# Shaping a nanobody interface against a YceI-like protein

The target is a lipid/polyisoprenoid-binding YceI-like domain-containing protein from Flavobacteriaceae, and the binder is a nanobody of 123 residues.

Target sequence: MGELKYFIDMKTKLSLLILLFVAFAGFSQDKYKLSQDSELTITGTSTLHDWTVTASSMQGTLTYGENIVNIGLQVDASEIKSERGAAMNKKMHEALKAKQHPKIIFKFQNLTNTDGHVINGKLTIAGVEQEVELPSEVSDQDNSYRLKGNYTITLKDFGMEPPTAMFGQIVVGDEVTVNYNLVFVKE

Starting nanobody: EVQLVESGGGLVQPGGSLTLSCAASGFTVGRNTMAWYRQAPGKKRELVATIMRIGITGYMDSVKGRFTISRDNAKNSVYLQMNSLRAEDTAVYYCAKPDPWDDDPEGSPDNYWGQGTLVTVSS

This is the structural model for those sequences.
Amino acid sequence: MGELKYFIDMKTKLSLLILLFVAFAGFSQDKYKLSQDSELTITGTSTLHDWTVTASSMQGTLTYGENIVNIGLQVDASEIKSERGAAMNKKMHEALKAKQHPKIIFKFQNLTNTDGHVINGKLTIAGVEQEVELPSEVSDQDNSYRLKGNYTITLKDFGMEPPTAMFGQIVVGDEVTVNYNLVFVKE
Amino acid sequence: EVQLVESGGGLVQPGGSLTLSCAASGFTVGRNTMAWYRQAPGKKRELVATIMRIGITGYMDSVKGRFTISRDNAKNSVYLQMNSLRAEDTAVYYCAKPDPWDDDPEGSPDNYWGQGTLVTVSS
């Protein structure tokens, strides 16, 4: 009678240890950080010329469990720059409202993979949030993830007015294309 | 060296006309945006008219229909035809070679500026 009771108590304690181990294994996730190898450019038009600007200051994370479960990206609006000079940069930073809204933010919601990868989330520019669906090439190699694609936005959808100059004779096109090639490296 | 020399200012009666000229050297007028600014006594300098490389022109609201900017590429010169002049058009007029993206109503100190020519509209 005493040995059977002892044996049952030992099995119960072992089963509780196994349950605790299984419970913690279900929360294992790998963390990745945005690499300096990443590139993000914005291209657009105007009545004067076509243009390209480059985002040179970004921070980001990617979390991987059984699949991608989170992506965060922040872009410093005042560090998005043209090669054409200070006047164009000033116009762009004013349109982005960079002083009041210094961060452009992407918050991941989910990844759908029916016919290629689509990254769904919320994009905040100039203090205005919009739902976006980002068809992307998603690849992995040796402790890294690469997210590559392009996405066309309408400036007015984010409460931005297309920049103008010279009595409105120079007008930036309302549609701009974001071209991204983001590399996340495992921590 | 970039130089801009204005001429053609003077005294004119209300309703009169005047043509300002800007002779440019050190660059090609037809390849650049060119502009006229003006500064009335005690006022800030303001953009009056622009002509862009592709020939598109623009004007401040108060001068539309009265002023015409033009250029002569053979003479490397820019002109401002001012018709139906009013007392409020009294100012020093400046020719400039601005950055076309610079929308500062006073213009950048870094623009190439002429010395200015005085226009006085008075009875």

The site on the target combines a loop from Ser46 to His49, helical residues including Ala87, Met88 and Lys91, and a largely hydrophobic loop from Pro163 to Val172. Numbering is sequential along each chain and follows no antibody scheme.

All structures and outcomes here are computed from models of the interface rather than measured. Each step mutates the working design, meaning the best variant so far, and is judged against it.

## CDR3 and CDR2

Step 1 makes P100L and W101K in CDR3. Next to the starting nanobody, this variant is predicted to bind far worse. Beforehand, binder Pro100 rests against target Leu48, while binder Trp101 touches both target loops and the helix and hydrogen bonds to target His49. The variant cannot be placed reliably on the target. A charged lysine plausibly suits these mostly nonpolar surroundings poorly, but the two mutations cannot be judged separately, and neither is kept.

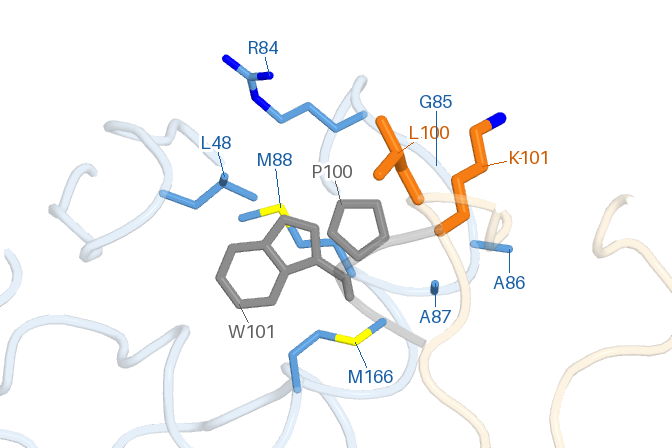
W101K and P100L laid onto the earlier pose, with old side chains gray, new ones orange, and target residues including Leu48, Ala87, Met88 and Met166 blue. Throughout, dashed lines are the polar contacts of just the one model drawn; the text counts only contacts that most of the models share.

Step 2 makes R53D in CDR2. Compared with the working design, the binder shows a gain in predicted affinity. Neither arginine nor aspartate holds a steady contact here, so the cause is unclear. Elsewhere, binder Leu47 gains contact with target Met166, and binder Asp102 replaces Asp99 against target Ala87. The charge reversal may act indirectly, through electrostatics or loop shape. R53D is carried forward.

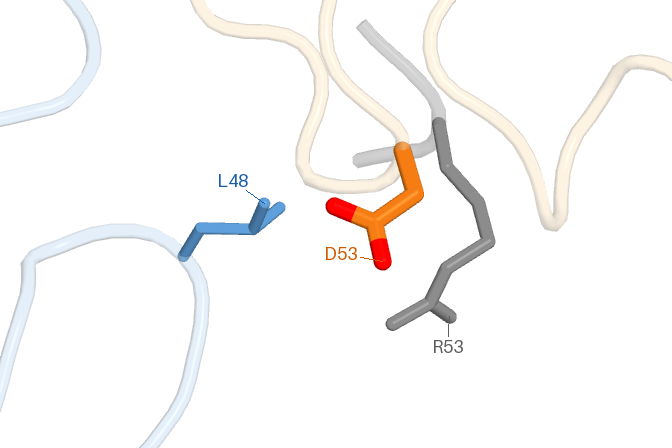
R53D, shown with target Leu48.

Step 3 pairs G58K in CDR2 with P100M in CDR3. Carrying both, the binder is severely impaired in modelled binding. Binder Gly58 only grazes target Phe167 and Gln169, and Pro100 meets target Leu48; with their replacements, no dependable complex emerges. Glycine permits unusual backbone angles and proline restricts them, so either mutation could distort its loop. Both are discarded.

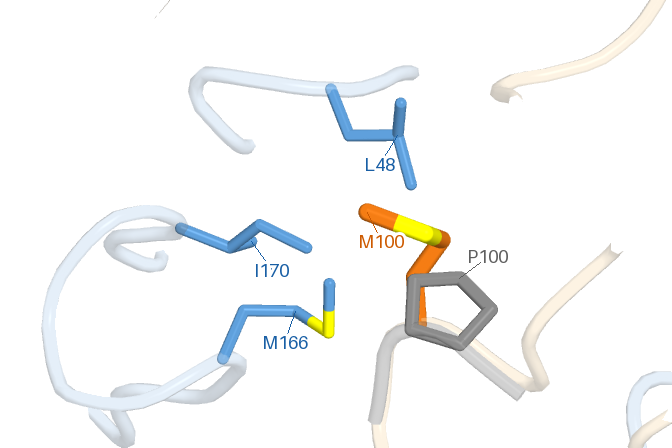
P100M, shown with target Leu48, Met166 and Ile170.

Once step 4 introduces P98I in CDR3, the predicted interaction strengthens. Both proline and isoleucine lie against target Met166, but the branched hydrocarbon may fit the methionine better or let the loop settle differently. Binder Met52, Ile54 and Pro100 gain contacts with target Met166, Leu48 and Ile170, respectively, while binder Thr50 leaves target Phe167 and Met52 leaves target Gln169. P98I joins R53D in the working design.

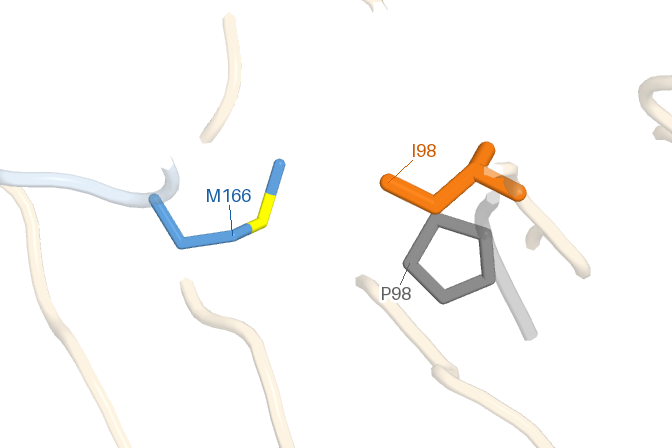
P98I, shown with target Met166.

Step 5 combines D53I in CDR2 with W101N in CDR3. This variant is expected to bind far worse than the working design. Binder Asp53 merely brushes target Leu48, whereas Trp101 contacts a broad target surface that includes His49, Ala87, Met88, Ile170 and Val172. The variant has no trustworthy bound position. A small, polar asparagine probably cannot cover that surface, although D53I may share the blame. Neither is retained.

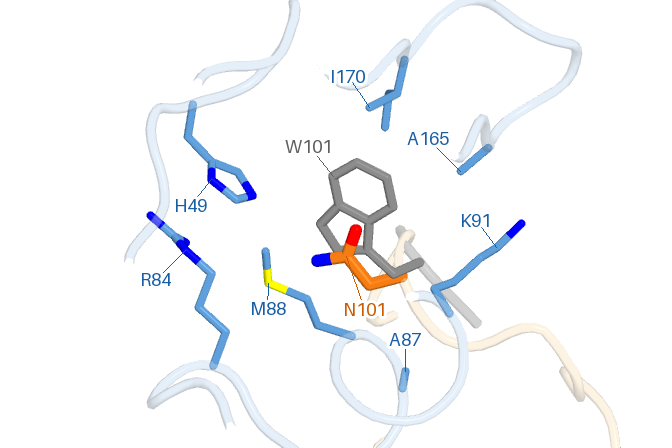
W101N laid onto the earlier pose, with target residues including His49, Ala87, Met88 and Ile170.

## Around the target's hydrophobic loop and helix

Step 6 makes T50R in CDR2 and I98V in CDR3. Relative to the working design, the binder shows a large loss of computed affinity. Binder Arg50 still touches target Met166, as threonine does, but the shorter Val98 loses its hold on that residue. Binder Ile56 also parts from target Gln169, and Pro100 from target Ile170. A bulky charge beside the methionine and thinner hydrophobic cover could each contribute. The pair is dropped.

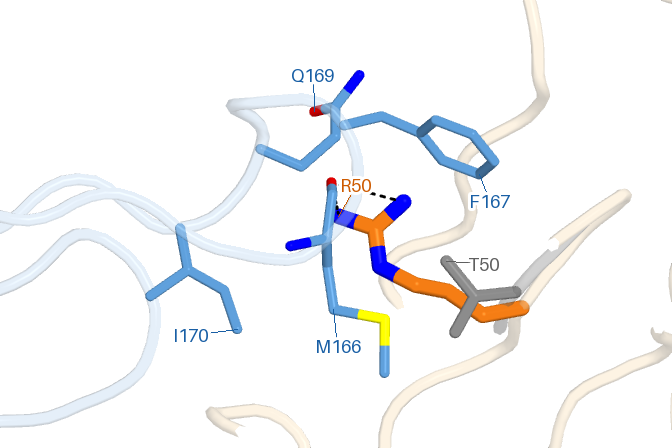
T50R, shown with target Met166, Phe167, Gln169 and Ile170.

With T57Q in CDR2 and W101V in CDR3, the binder of step 7 is greatly impaired in predicted binding. Binder Thr57 makes only glancing contact with target Gln169, while Trp101 bridges the target's helix and loops. The new contacts are unknown because the variant's placement is uncertain. Valine is hydrophobic but probably too short to span that gap, though its effect is not isolated from T57Q. The working design stands.

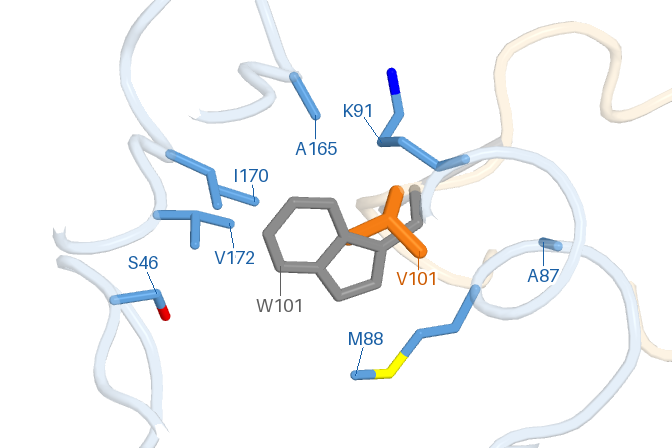
W101V, with target residues including Ser46, Ala87, Met88, Ile170 and Val172.

When step 8 introduces T57V in CDR2 and D102S in CDR3, the modelled interaction weakens sharply. Binder position 57 skims target Gln169 with either side chain. Binder Asp102 sits against target Ala87, whereas Ser102 only brushes it and target Met166. Binder Leu47 also loses target Met166, and Pro100 loses target Ile170. This looser packing may outweigh the relief of moving binder Asp103 away from the similarly charged target Glu94. Neither mutation can be singled out, and neither is kept.

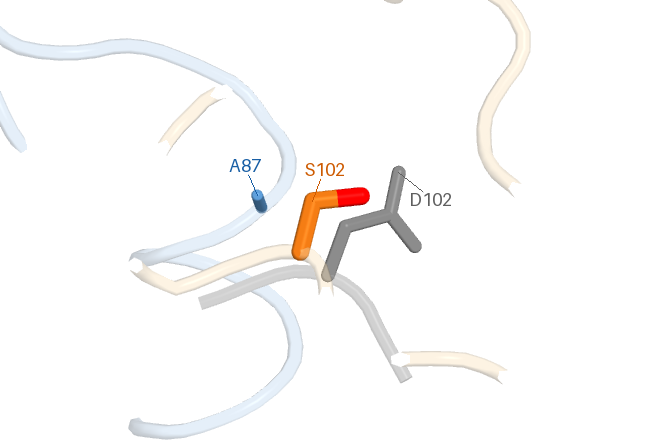
D102S, shown with target Ala87.

Step 9 makes Y59V in CDR2. Next to the working design, the variant is predicted to bind worse. Both side chains make only marginal contact with target Phe167, so direct packing does not explain the loss. The hydrogen bond to target His49 passes from binder Trp101 to Asp53, which suggests a rearrangement beyond the mutated position. Tyr59 stays.

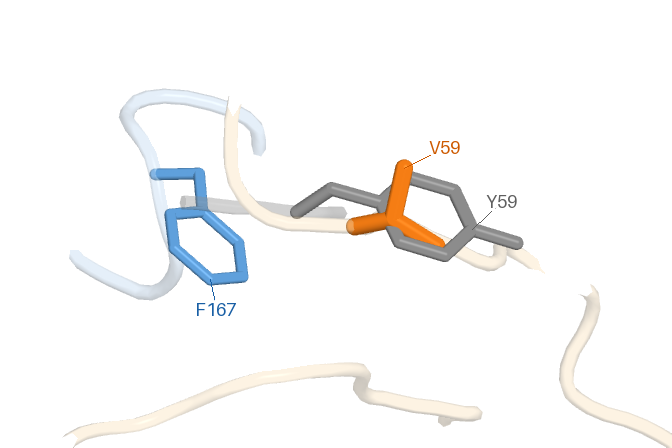
Y59V, shown with target Phe167.

Step 10 makes W101Y in CDR3, and the binder shows a loss of predicted affinity against the working design. Tyrosine preserves the hydrogen bond to target His49 and the contacts with target Ala87, Met88, Lys91 and Ile170. It no longer reaches target Ser46, Ala165 or Val172. A single ring apparently does only part of the work of tryptophan's fused rings, and Trp101 is retained.

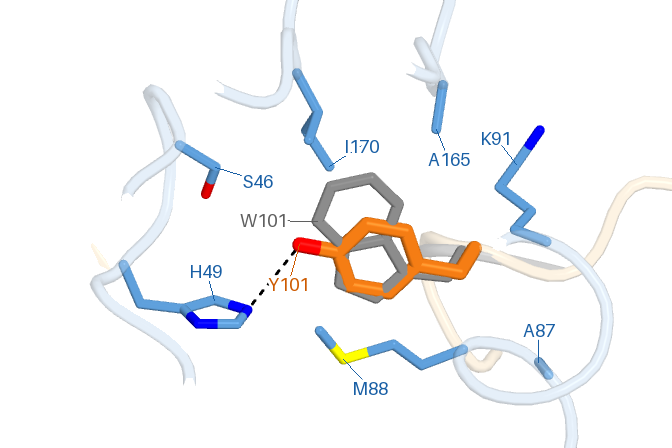
W101Y, with target residues including Ser46, His49, Met88, Ala165 and Ile170.

Carrying T50M in CDR2, the binder of step 11 is impaired in computed binding. The longer side chain keeps threonine's contact with target Met166 and adds target Gln169, but binder Met52 loses its own contact with Met166. Together with the T50R variant, this suggests that long side chains at position 50 disturb neighbouring packing. The working design keeps Thr50.

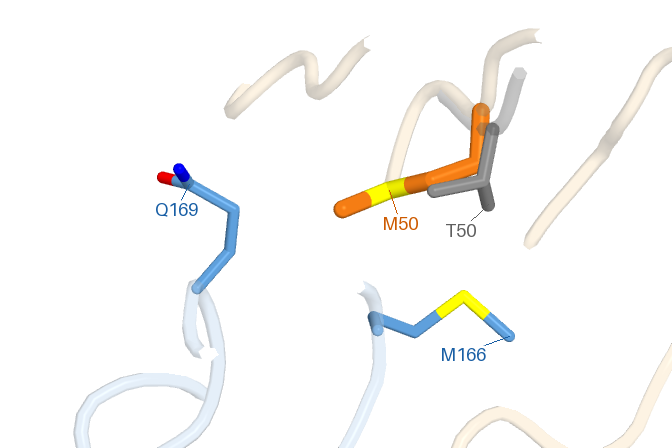
T50M, shown with target Met166 and Gln169.

## Between the target's two loops

Once step 12 introduces M52Y and I56L in CDR2, the predicted interaction strengthens greatly. Binder Tyr52 keeps methionine's contacts with target Leu48, Met166 and Ile170 and adds a hydrogen bond to target Gln169. Binder Leu56 gives up isoleucine's contact with that glutamine and only grazes target Thr47. A ring tipped with a hydroxyl seems suited to a nonpolar patch with a polar edge, although the gain belongs to the pair.

Nearby, binder Asp53 takes over the hydrogen bond to target His49 from Trp101. Binder Pro100 and Trp101 gain target Met166 and Thr164, respectively, and framework Met60 loses target Phe167. Both mutations are carried forward.

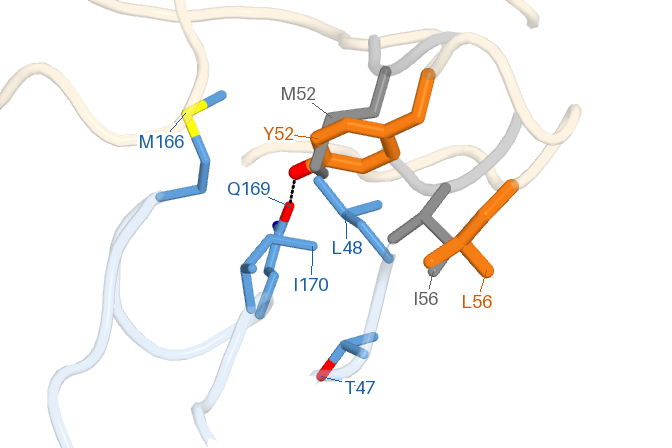
M52Y and I56L, shown with target Thr47, Leu48, Met166, Gln169 and Ile170.

Step 13 makes W101F in CDR3. Beside the new working design, this variant is expected to bind far worse. Phenylalanine contacts only the target helix, at Ala87, Met88 and Lys91, giving up target Ser46, Thr164, Ala165, Ile170 and Val172. Binder Pro100 also loses target Leu48, and Asp102 loses target Ala87. Aromatic character alone seems insufficient to reach the loops, and the mutation is dropped.

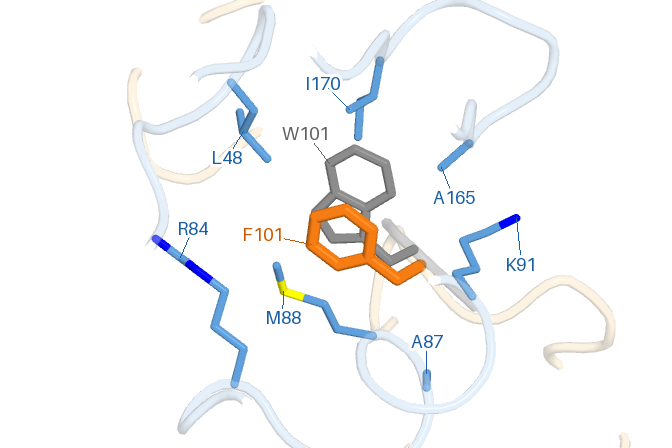
W101F, with target residues including Ala87, Met88, Lys91, Ala165 and Ile170.

Step 14 makes D53L in CDR2. In comparison with the working design, the binder loses predicted affinity. Leucine cannot reproduce aspartate's hydrogen bond to target His49 and finds no lasting contact. Binder Trp101 recovers that bond but loses target Thr164, and binder Leu47 loses target Met166. A small acidic residue appears to suit this position, though the bond is probably not the whole reason, since step 2 favors aspartate without it. Asp53 stays.

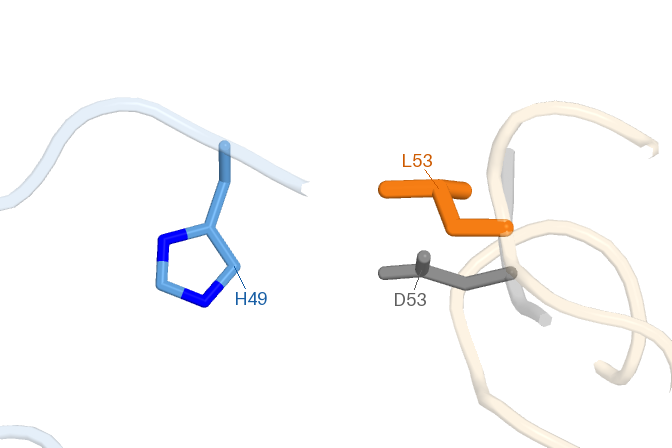
D53L, shown with target His49.

Carrying W101L in CDR3, the binder of step 15 is strongly impaired in modelled binding. Leucine, like phenylalanine, touches only target Ala87, Met88 and Lys91, and the nanobody shifts on the target. Binder Pro100 and Asp102 again lose target Leu48 and Ala87. The tryptophan, which is kept, probably both spans the site and holds its CDR3 neighbours in place.

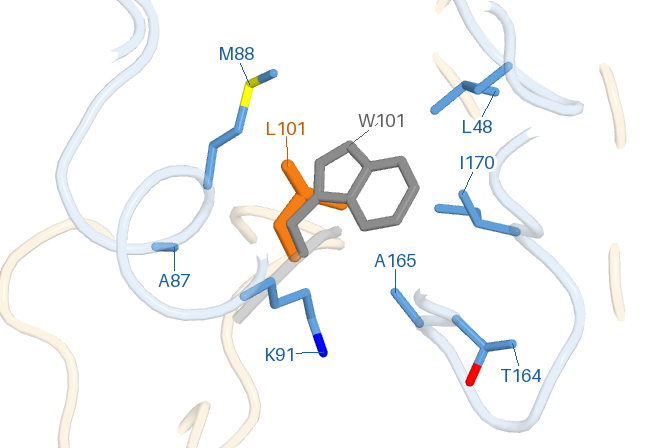
W101L, with target residues including Leu48, Ala87, Met88, Lys91 and Ile170.

When step 16 introduces Y52A in CDR2, the predicted interaction weakens. Alanine retains contact with target Met166 but loses target Leu48 and Ile170 and the hydrogen bond to target Gln169. Binder Leu47 and Ile98 also leave target Met166, and Asp53 loses its bond to target His49. New contacts from binder Leu56, Met60 and Asp99 apparently fail to compensate. Tyrosine therefore contributes relative to alanine and is kept, although its share of the gain in step 12 remains unresolved.

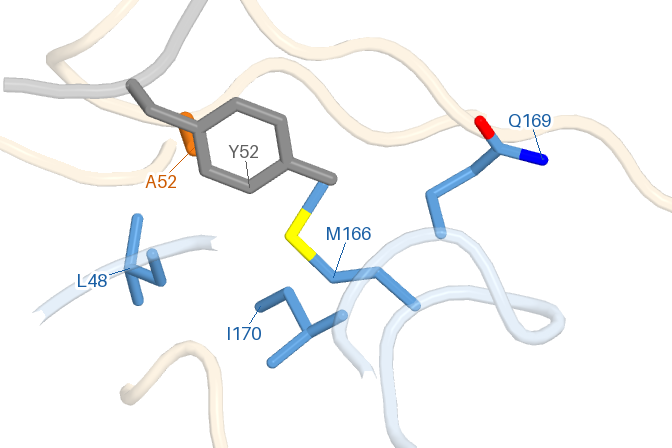
Y52A, shown with target Leu48, Met166, Gln169 and Ile170.

## The whole interface

The best design is that of step 12, carrying M52Y, R53D, I56L and P98I. It is predicted to bind far better than the starting nanobody, with a confidently modelled interface.

Final sequence: EVQLVESGGGLVQPGGSLTLSCAASGFTVGRNTMAWYRQAPGKKRELVATIYDIGLTGYMDSVKGRFTISRDNAKNSVYLQMNSLRAEDTAVYYCAKIDPWDDDPEGSPDNYWGQGTLVTVSS

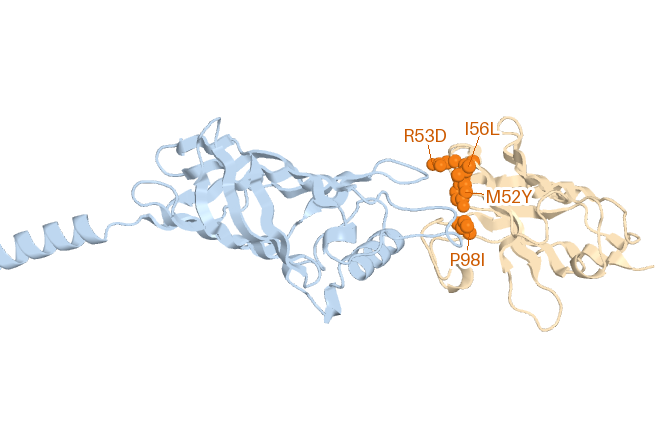
The final complex, with the target pale blue, the binder pale orange, and side chains that differ from the start as orange spheres.

The predictions favor, above all, tryptophan at binder position 101, where it links the target's helix to both loops. They also favor close packing around target Met166, supplied by binder Leu47, a compact Thr50, Tyr52, a branched hydrophobic Ile98 and Pro100. Polar contacts complete the modelled interface: binder Tyr52 with target Gln169, binder Asp53 with target His49, and a salt bridge from binder Asp103 to target Lys91, despite the like charge of target Glu94 nearby.

The predictions disfavor smaller side chains at binder position 101, even aromatic ones, along with long residues at 50, alanine at 52, arginine or leucine at 53, and valine at 59. Replacing binder Thr57, Gly58, Pro100 or Asp102 also calls for caution, although that evidence comes only from paired mutations.